The target was the retrotransposon Copia-like N-terminal domain-containing protein of Cajanus cajan.

Target sequence: MAEIREETKEQGKPLRSTYDLNSNDGPGNIITQVQLRGENYDEWARAMRASLRARRKWGFIDGAIKQPKEGTIEMEDWWTVQSTLVSWILNTIEPNLRSTISYMENARDLWEDIRERFSITN

Starting nanobody, numbered sequentially along the chain: QVQLVETGGGLVQPGGSLKLSCAASGSISSMLRMGWYRQAPGKQRELVATMFMVGFTKSEDSVKGRFTISRDNAKNTVYLQMNSLKPEDTAVYYCNAVSWDRGPRRYWGQGTQVTVSS

Backbone model:
Amino acid sequence: MAEIREETKEQGKPLRSTYDLNSNDGPGNIITQVQLRGENYDEWARAMRASLRARRKWGFIDGAIKQPKEGTIEMEDWWTVQSTLVSWILNTIEPNLRSTISYMENARDLWEDIRERFSITN
Amino acid sequence: QVQLVETGGGLVQPGGSLKLSCAASGSISSMLRMGWYRQAPGKQRELVATMFMVGFTKSEDSVKGRFTISRDNAKNTVYLQMNSLKPEDTAVYYCNAVSWDRGPRRYWGQGTQVTVSS
Repeated sequence: MAEIREETKEQGKPLRSTYDLNSNDGPGNIITQVQLRGENYDEWARAMRASLRARRKWGFIDGAIKQPKEGTIEMEDWWTVQSTLVSWILNTIEPNLRSTISYMENARDLWEDIRERFSITN
Repeated sequence: QVQLVETGGGLVQPGGSLKLSCAASGSISSMLRMGWYRQAPGKQRELVATMFMVGFTKSEDSVKGRFTISRDNAKNTVYLQMNSLKPEDTAVYYCNAVSWDRGPRRYWGQGTQVTVSS
């Protein structure tokens, strides 16, 4: 009889709490009703920051949650969250404006690009 | 729940090619990532290549330029095209996925043997 492999024991295993998401946090979600239109950057940024904090994911944007060692499954989990965050951010951008935003794999880099473009310094 | 089934493994000569397939059953539209790991005898399992739902990929340096990961959403299948195979690529190749089921959930396939030898 074939021995049960350890991979079979890990079927359906949740990710570590740092990388976990709640039942309503799928990558297709609209996590705030405020759409970025350009002029409303400050309103959009406040709403997004609040929503990401509520989901315990702001640390991926401000850098508090560090990228793990390359080649580990934790690193893959980290990128899984990054991909979700990129999707969430893009889903809150007005569609015509979204077409002008460069795809970025890293949510922090995407956030900074948006801030640089739409933040008003005056 | 998600079930992952790998196919396409086998015996091939050095310099040859194989294409691995991993078919997912369940809601593939909620896949946060799908990819491939491998484990050679006496070695730790290592990442080969992963595709994330927004389309970007990551791969291990030793396979860059030789292996390509791709996806067919209509078939809920991820592929690993393996070219220029070397004896050190000999391993059991496992499909790995993280799917959405009231939170991210990790799954593994049963593995498919790839053997590169003369």

No assay was performed; all structures and effects on binding were predicted by a model.

In the first step, F52→Y and V54→T in the binder's CDR2 increased predicted affinity over the starting design. Y52 kept the phenylalanine's contacts with target W79 and T80 and added a hydrogen bond to E76, as its hydroxyl allows. T54 stayed against target S83 and Y103, exchanging a backbone hydrogen bond to S83 for a bond to Y103. Their contributions could not be separated, and both were carried forward as the current lead.

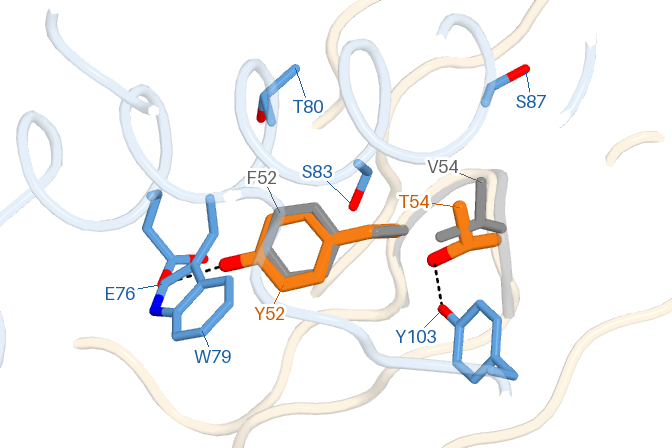
F52→Y and V54→T near target E76, W79, T80, S83 and Y103, with old side chains in gray, new ones in orange and target residues in blue. Throughout, dashed lines are the polar contacts of just the one model drawn; the description keeps to bonds found in a majority of the models.

Modelled binding deteriorated after Y52→H and R102→P. H52 retained the tyrosine's contacts and also hydrogen-bonded to target T80, while P102 in CDR3 touched target S23 as the arginine had. These contacts did not explain the decline, although a smaller ring or a constrained loop may have contributed.

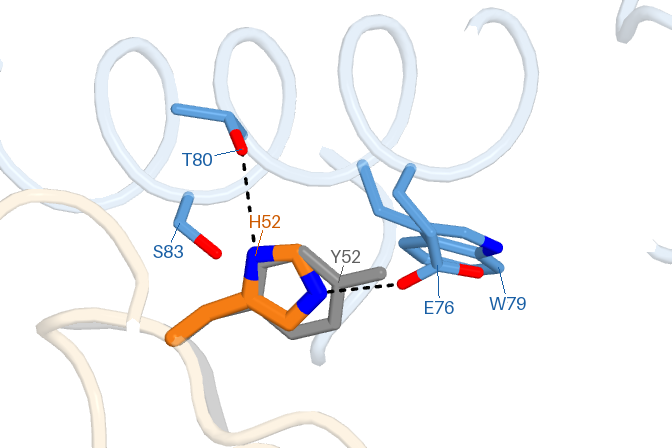
Y52→H beside target E76, W79, T80 and S83.

Against the current lead, S30→D with Y52→D was predicted to give a poorer binder. Position 30 in CDR1 lost a marginal contact with target P27. D52 gave up target E76, W79 and T80 and only grazed S83, and binder R33 lost its bonds to target D77 and T80. A short, negative side chain probably suited this acidic region poorly.

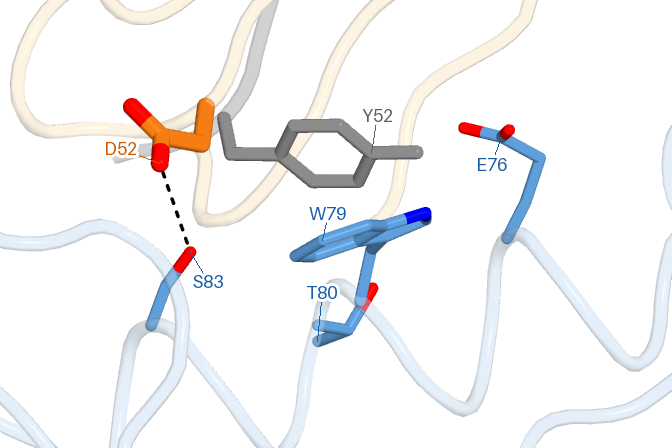
Y52→D beside target E76, W79, T80 and S83.

The next step combined L32→F and R105→M, and expected affinity was greatly lowered. L32 in CDR1 had rested against target P27 and T80, and R105 in CDR3 against target G12 and P14. The variant could not be placed reliably on the target, so the cause remained unresolved.

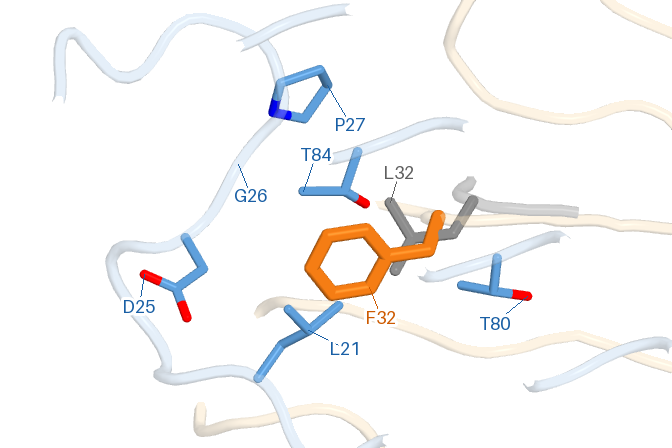
L32→F with target L21, P27, T80 and T84.

R102→H registered as essentially flat in predicted affinity. Histidine touched target S23 just as arginine had, suggesting that a full positive charge was unnecessary there. The current lead was retained.

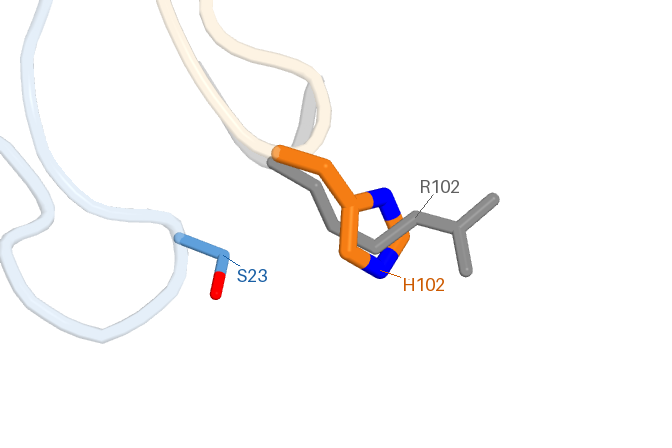
R102→H beside target S23.

Following P104→S in CDR3, computed affinity increased. Proline had lain against target L15, D20 and L21 without hydrogen bonding. Serine formed backbone-to-backbone bonds with L15 and L21, and further bonds to D20 and the L21 backbone. Unlike proline, it offers a backbone NH and a hydroxyl, which probably let it pair with this target loop. Binder L32 also reached target L21, and framework Q39 and R45 reached target I4. The substitution joined the current lead.

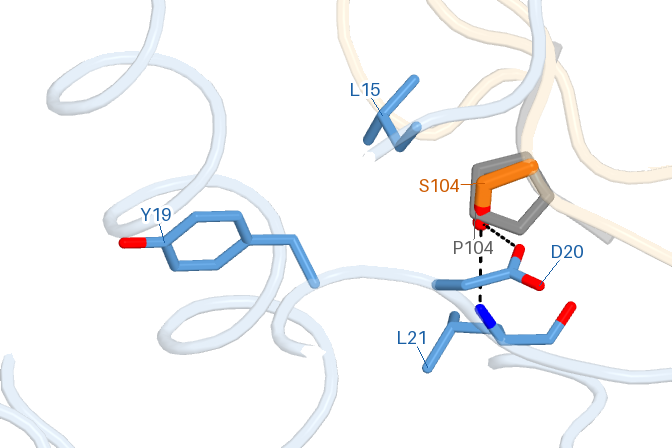
P104→S beside target L15, Y19, D20 and L21.

Predicted binding improved after M53→F and T54→V, the latter restoring the starting residue. Methionine had touched target P27 and S83; F53 lay against P27 and S87 and bonded to S83 through its backbone. V54 lost the threonine's bond to target Y103, but regained its backbone bond to S83 and added contacts with V86 and S87. The pair appeared to fit this helix more closely, although neither substitution was isolated. Both entered the current lead.

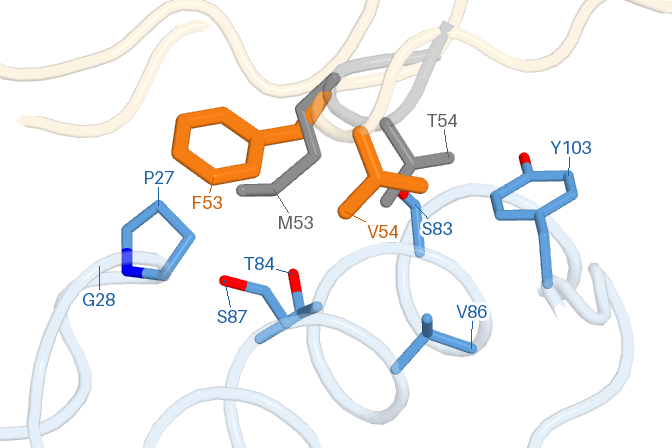
M53→F and T54→V with target P27, S83, V86, S87 and Y103.

F53→I was predicted to leave the nanobody a weaker binder than the current lead. Isoleucine kept target P27 but touched S83 and T84 instead of S87, and binder positions 53 and 54 both lost their backbone bonds to S83. Hydrophobicity alone thus seemed insufficient, and the flat ring may have seated the loop better than a branched chain.

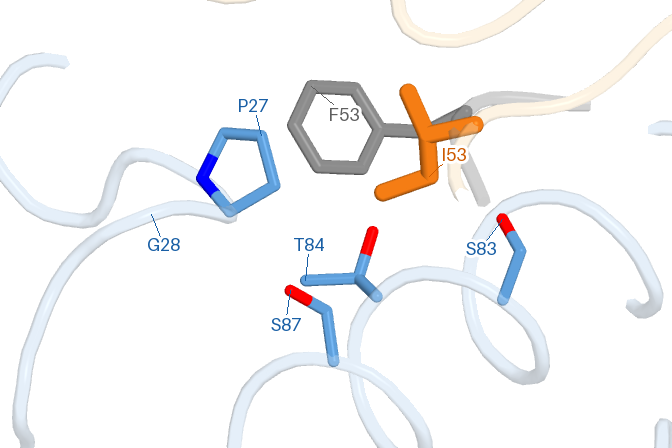
F53→I with target P27, S83, T84 and S87.

When R33→Y was paired with Y52→R, modelled affinity was sharply lowered. R33 in CDR1 had formed a salt bridge with target D77 and hydrogen bonds to T80 and the E76 backbone, whereas Y33 engaged only E76. R52 made salt bridges with target E76 and E105 and kept W79, but lost T80. The binder also shifted on the target, and the new charge pairs apparently could not offset the disruption.

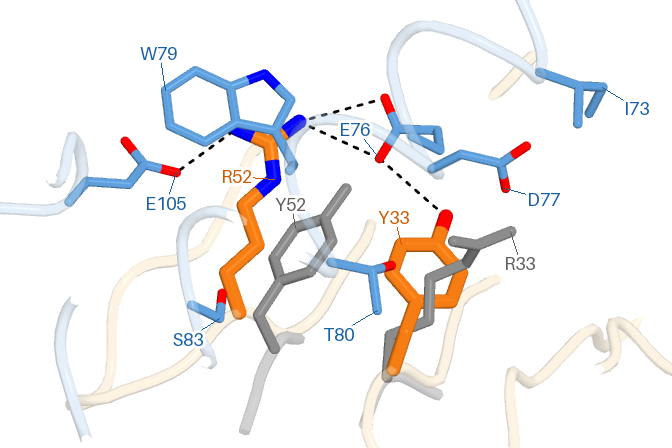
R33→Y and Y52→R with target E76, D77, W79, T80 and E105.

For R102→Y, the prediction showed little change in affinity. Tyrosine preserved the contact with target S23, as histidine had, so this position appeared tolerant of quite different side chains. The substitution was not adopted.

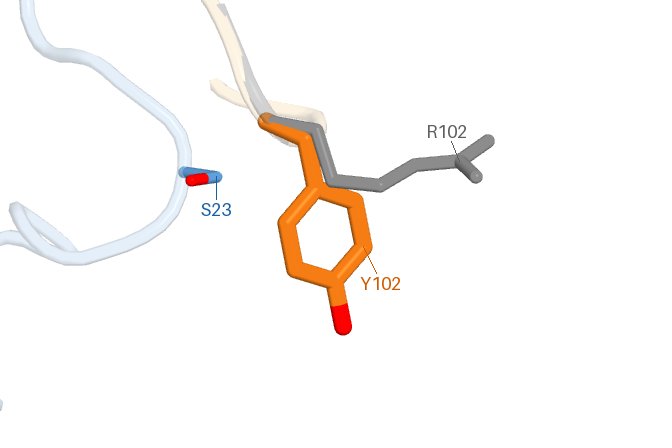
R102→Y beside target S23.

Computed affinity decreased following S30→Y and V54→H. Y30 kept target P27 and added G28. H54 formed hydrogen bonds with target Y103 and the E105 backbone but left S87, and the backbone bonds from binder positions 53 and 54 to S83 disappeared. The larger histidine may have drawn CDR2 away from the helix, though Y30 could also have contributed.

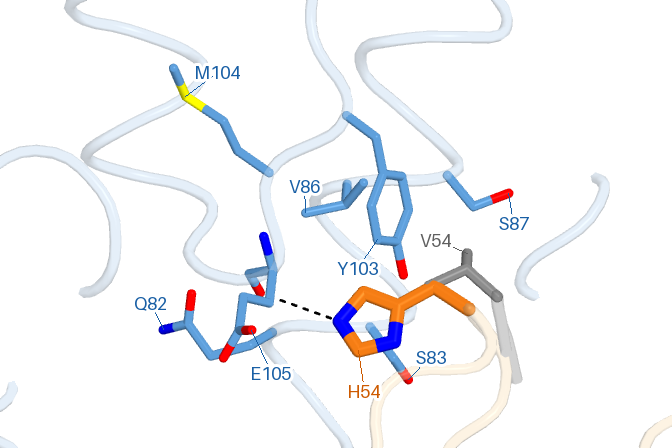
V54→H with target S83, V86, S87, Y103 and E105.

After F56→G in CDR2, expected binding deteriorated. Phenylalanine had contacted target W79, S83, Y103 and E105, with a backbone hydrogen bond to Y103, whereas glycine made no persistent contact. The ring probably filled the space between the target's aromatic residues, and glycine may also have loosened the loop.

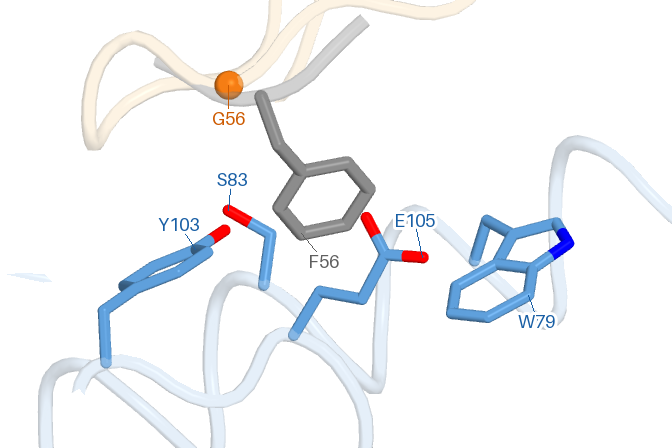
F56→G with target W79, S83, Y103 and E105.

Y52→K together with F53→V was predicted to make a much poorer binder than the current lead. K52 still touched target W79 and T80 but, despite its positive charge, did not bond to E76. V53 kept only target P27, losing S87 and the backbone bond to S83. Binder T50 also lost its hydrogen bond to E76. Removing both rings probably left CDR2 poorly supported.

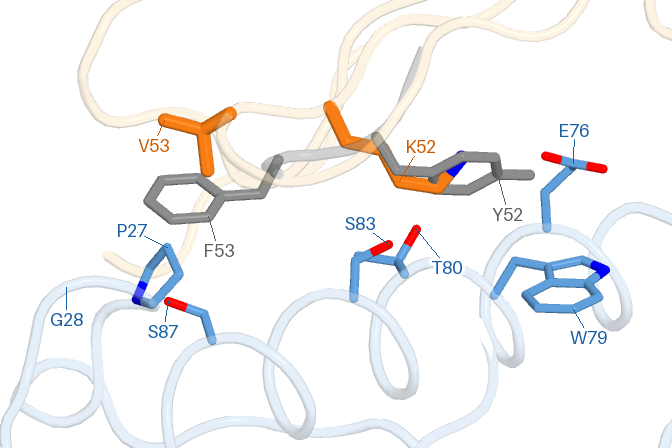
Y52→K and F53→V with target P27, E76, W79, T80, S83 and S87.

With R33→K and Y107→L, modelled affinity was lowered. Lysine made a salt bridge with target E76 but lost the arginine's bonds to D77, T80 and the E76 backbone. L107 in CDR3 only brushed target Q11 and G12, against which tyrosine had rested. Lysine's single amine seemed unable to replace the branched guanidinium group, but either substitution could have caused the decline.

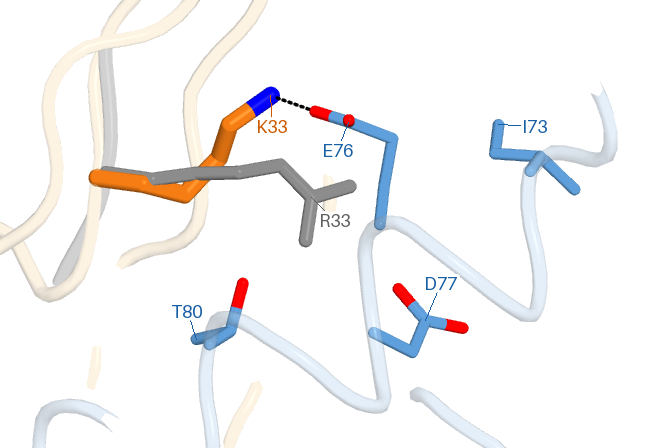
R33→K with target E76, D77 and T80.

The combination of L32→A and F53→P registered a drop in predicted affinity. Alanine lost the leucine's contacts with target L21, P27 and T80, probably because it was too short. P53 touched P27 and T80 but lost S87 and the backbone bond to S83, and binder V54 also parted from S83. New contacts from binder W100 to target N22 and S23 apparently did not compensate.

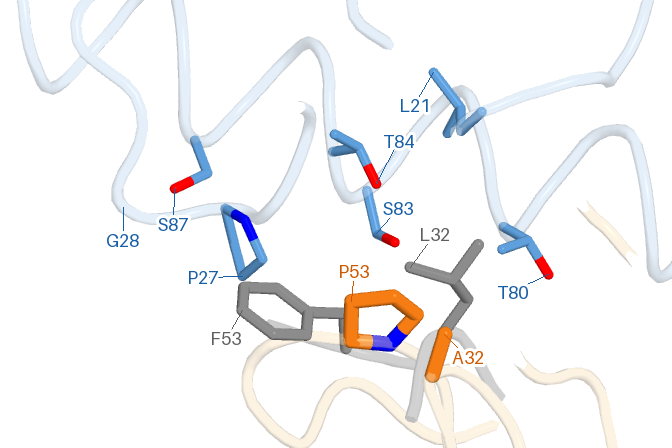
L32→A and F53→P with target L21, P27, T80, S83 and S87.

Computed affinity decreased greatly following Y52→Q. Glutamine hydrogen-bonded to target T80 and touched S83, but lost both the bond to E76 and the contact with W79. This single substitution suggested that polarity could not stand in for tyrosine's combination of a large ring and a terminal hydroxyl.

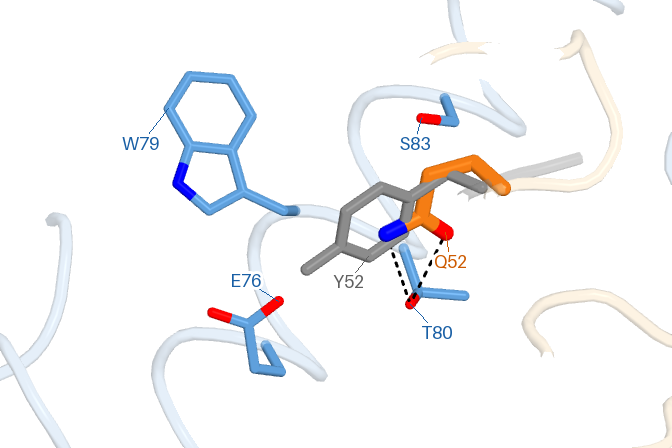
Y52→Q beside target E76, W79, T80 and S83.

The best design overall was the lead established in the seventh step, carrying F52→Y, M53→F and P104→S, with position 54 back at valine. It was predicted to bind far better than the starting nanobody, and its interface was modelled with confidence.

Final sequence: QVQLVETGGGLVQPGGSLKLSCAASGSISSMLRMGWYRQAPGKQRELVATMYFVGFTKSEDSVKGRFTISRDNAKNTVYLQMNSLKPEDTAVYYCNAVSWDRGSRRYWGQGTQVTVSS

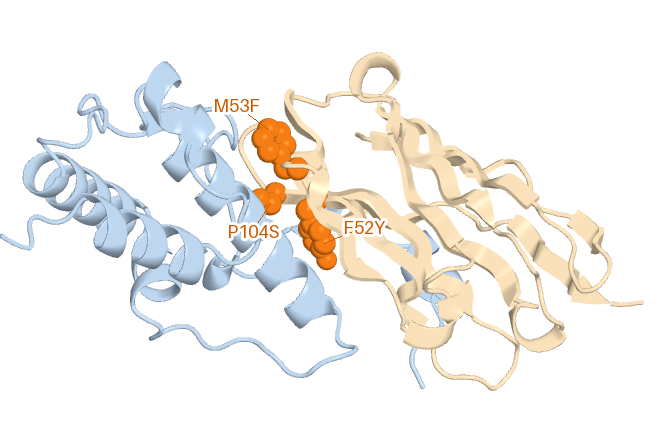
The final complex, with the target in pale blue, the binder in pale orange and side chains that differ from the start as orange spheres.

Overall, the predictions favored an aromatic CDR2 against the target helix running through E76 to S87. The preferred binder residues were tyrosine at 52 for target E76, W79 and T80, phenylalanine at 53 for P27 and S87, and phenylalanine at 56 for W79 and Y103. A compact valine at 54 accompanied backbone bonding to target S83. In CDR1, the predictions supported keeping leucine at 32 and arginine at 33, the latter linking target E76, D77 and T80, although both were varied only in paired substitutions.

In CDR3, the predictions favored serine over proline at 104 for hydrogen bonding to target L15, D20 and L21, while position 102 accepted arginine, histidine or tyrosine. Binder W100, R106 and the framework contacts with the target's N-terminal segment also supported the modelled interface but were never varied. The predictions argued against removing the CDR2 rings, losing the backbone bonds to target S83, or trading Y52 for a charged or smaller polar residue, even where new hydrogen bonds or salt bridges appeared.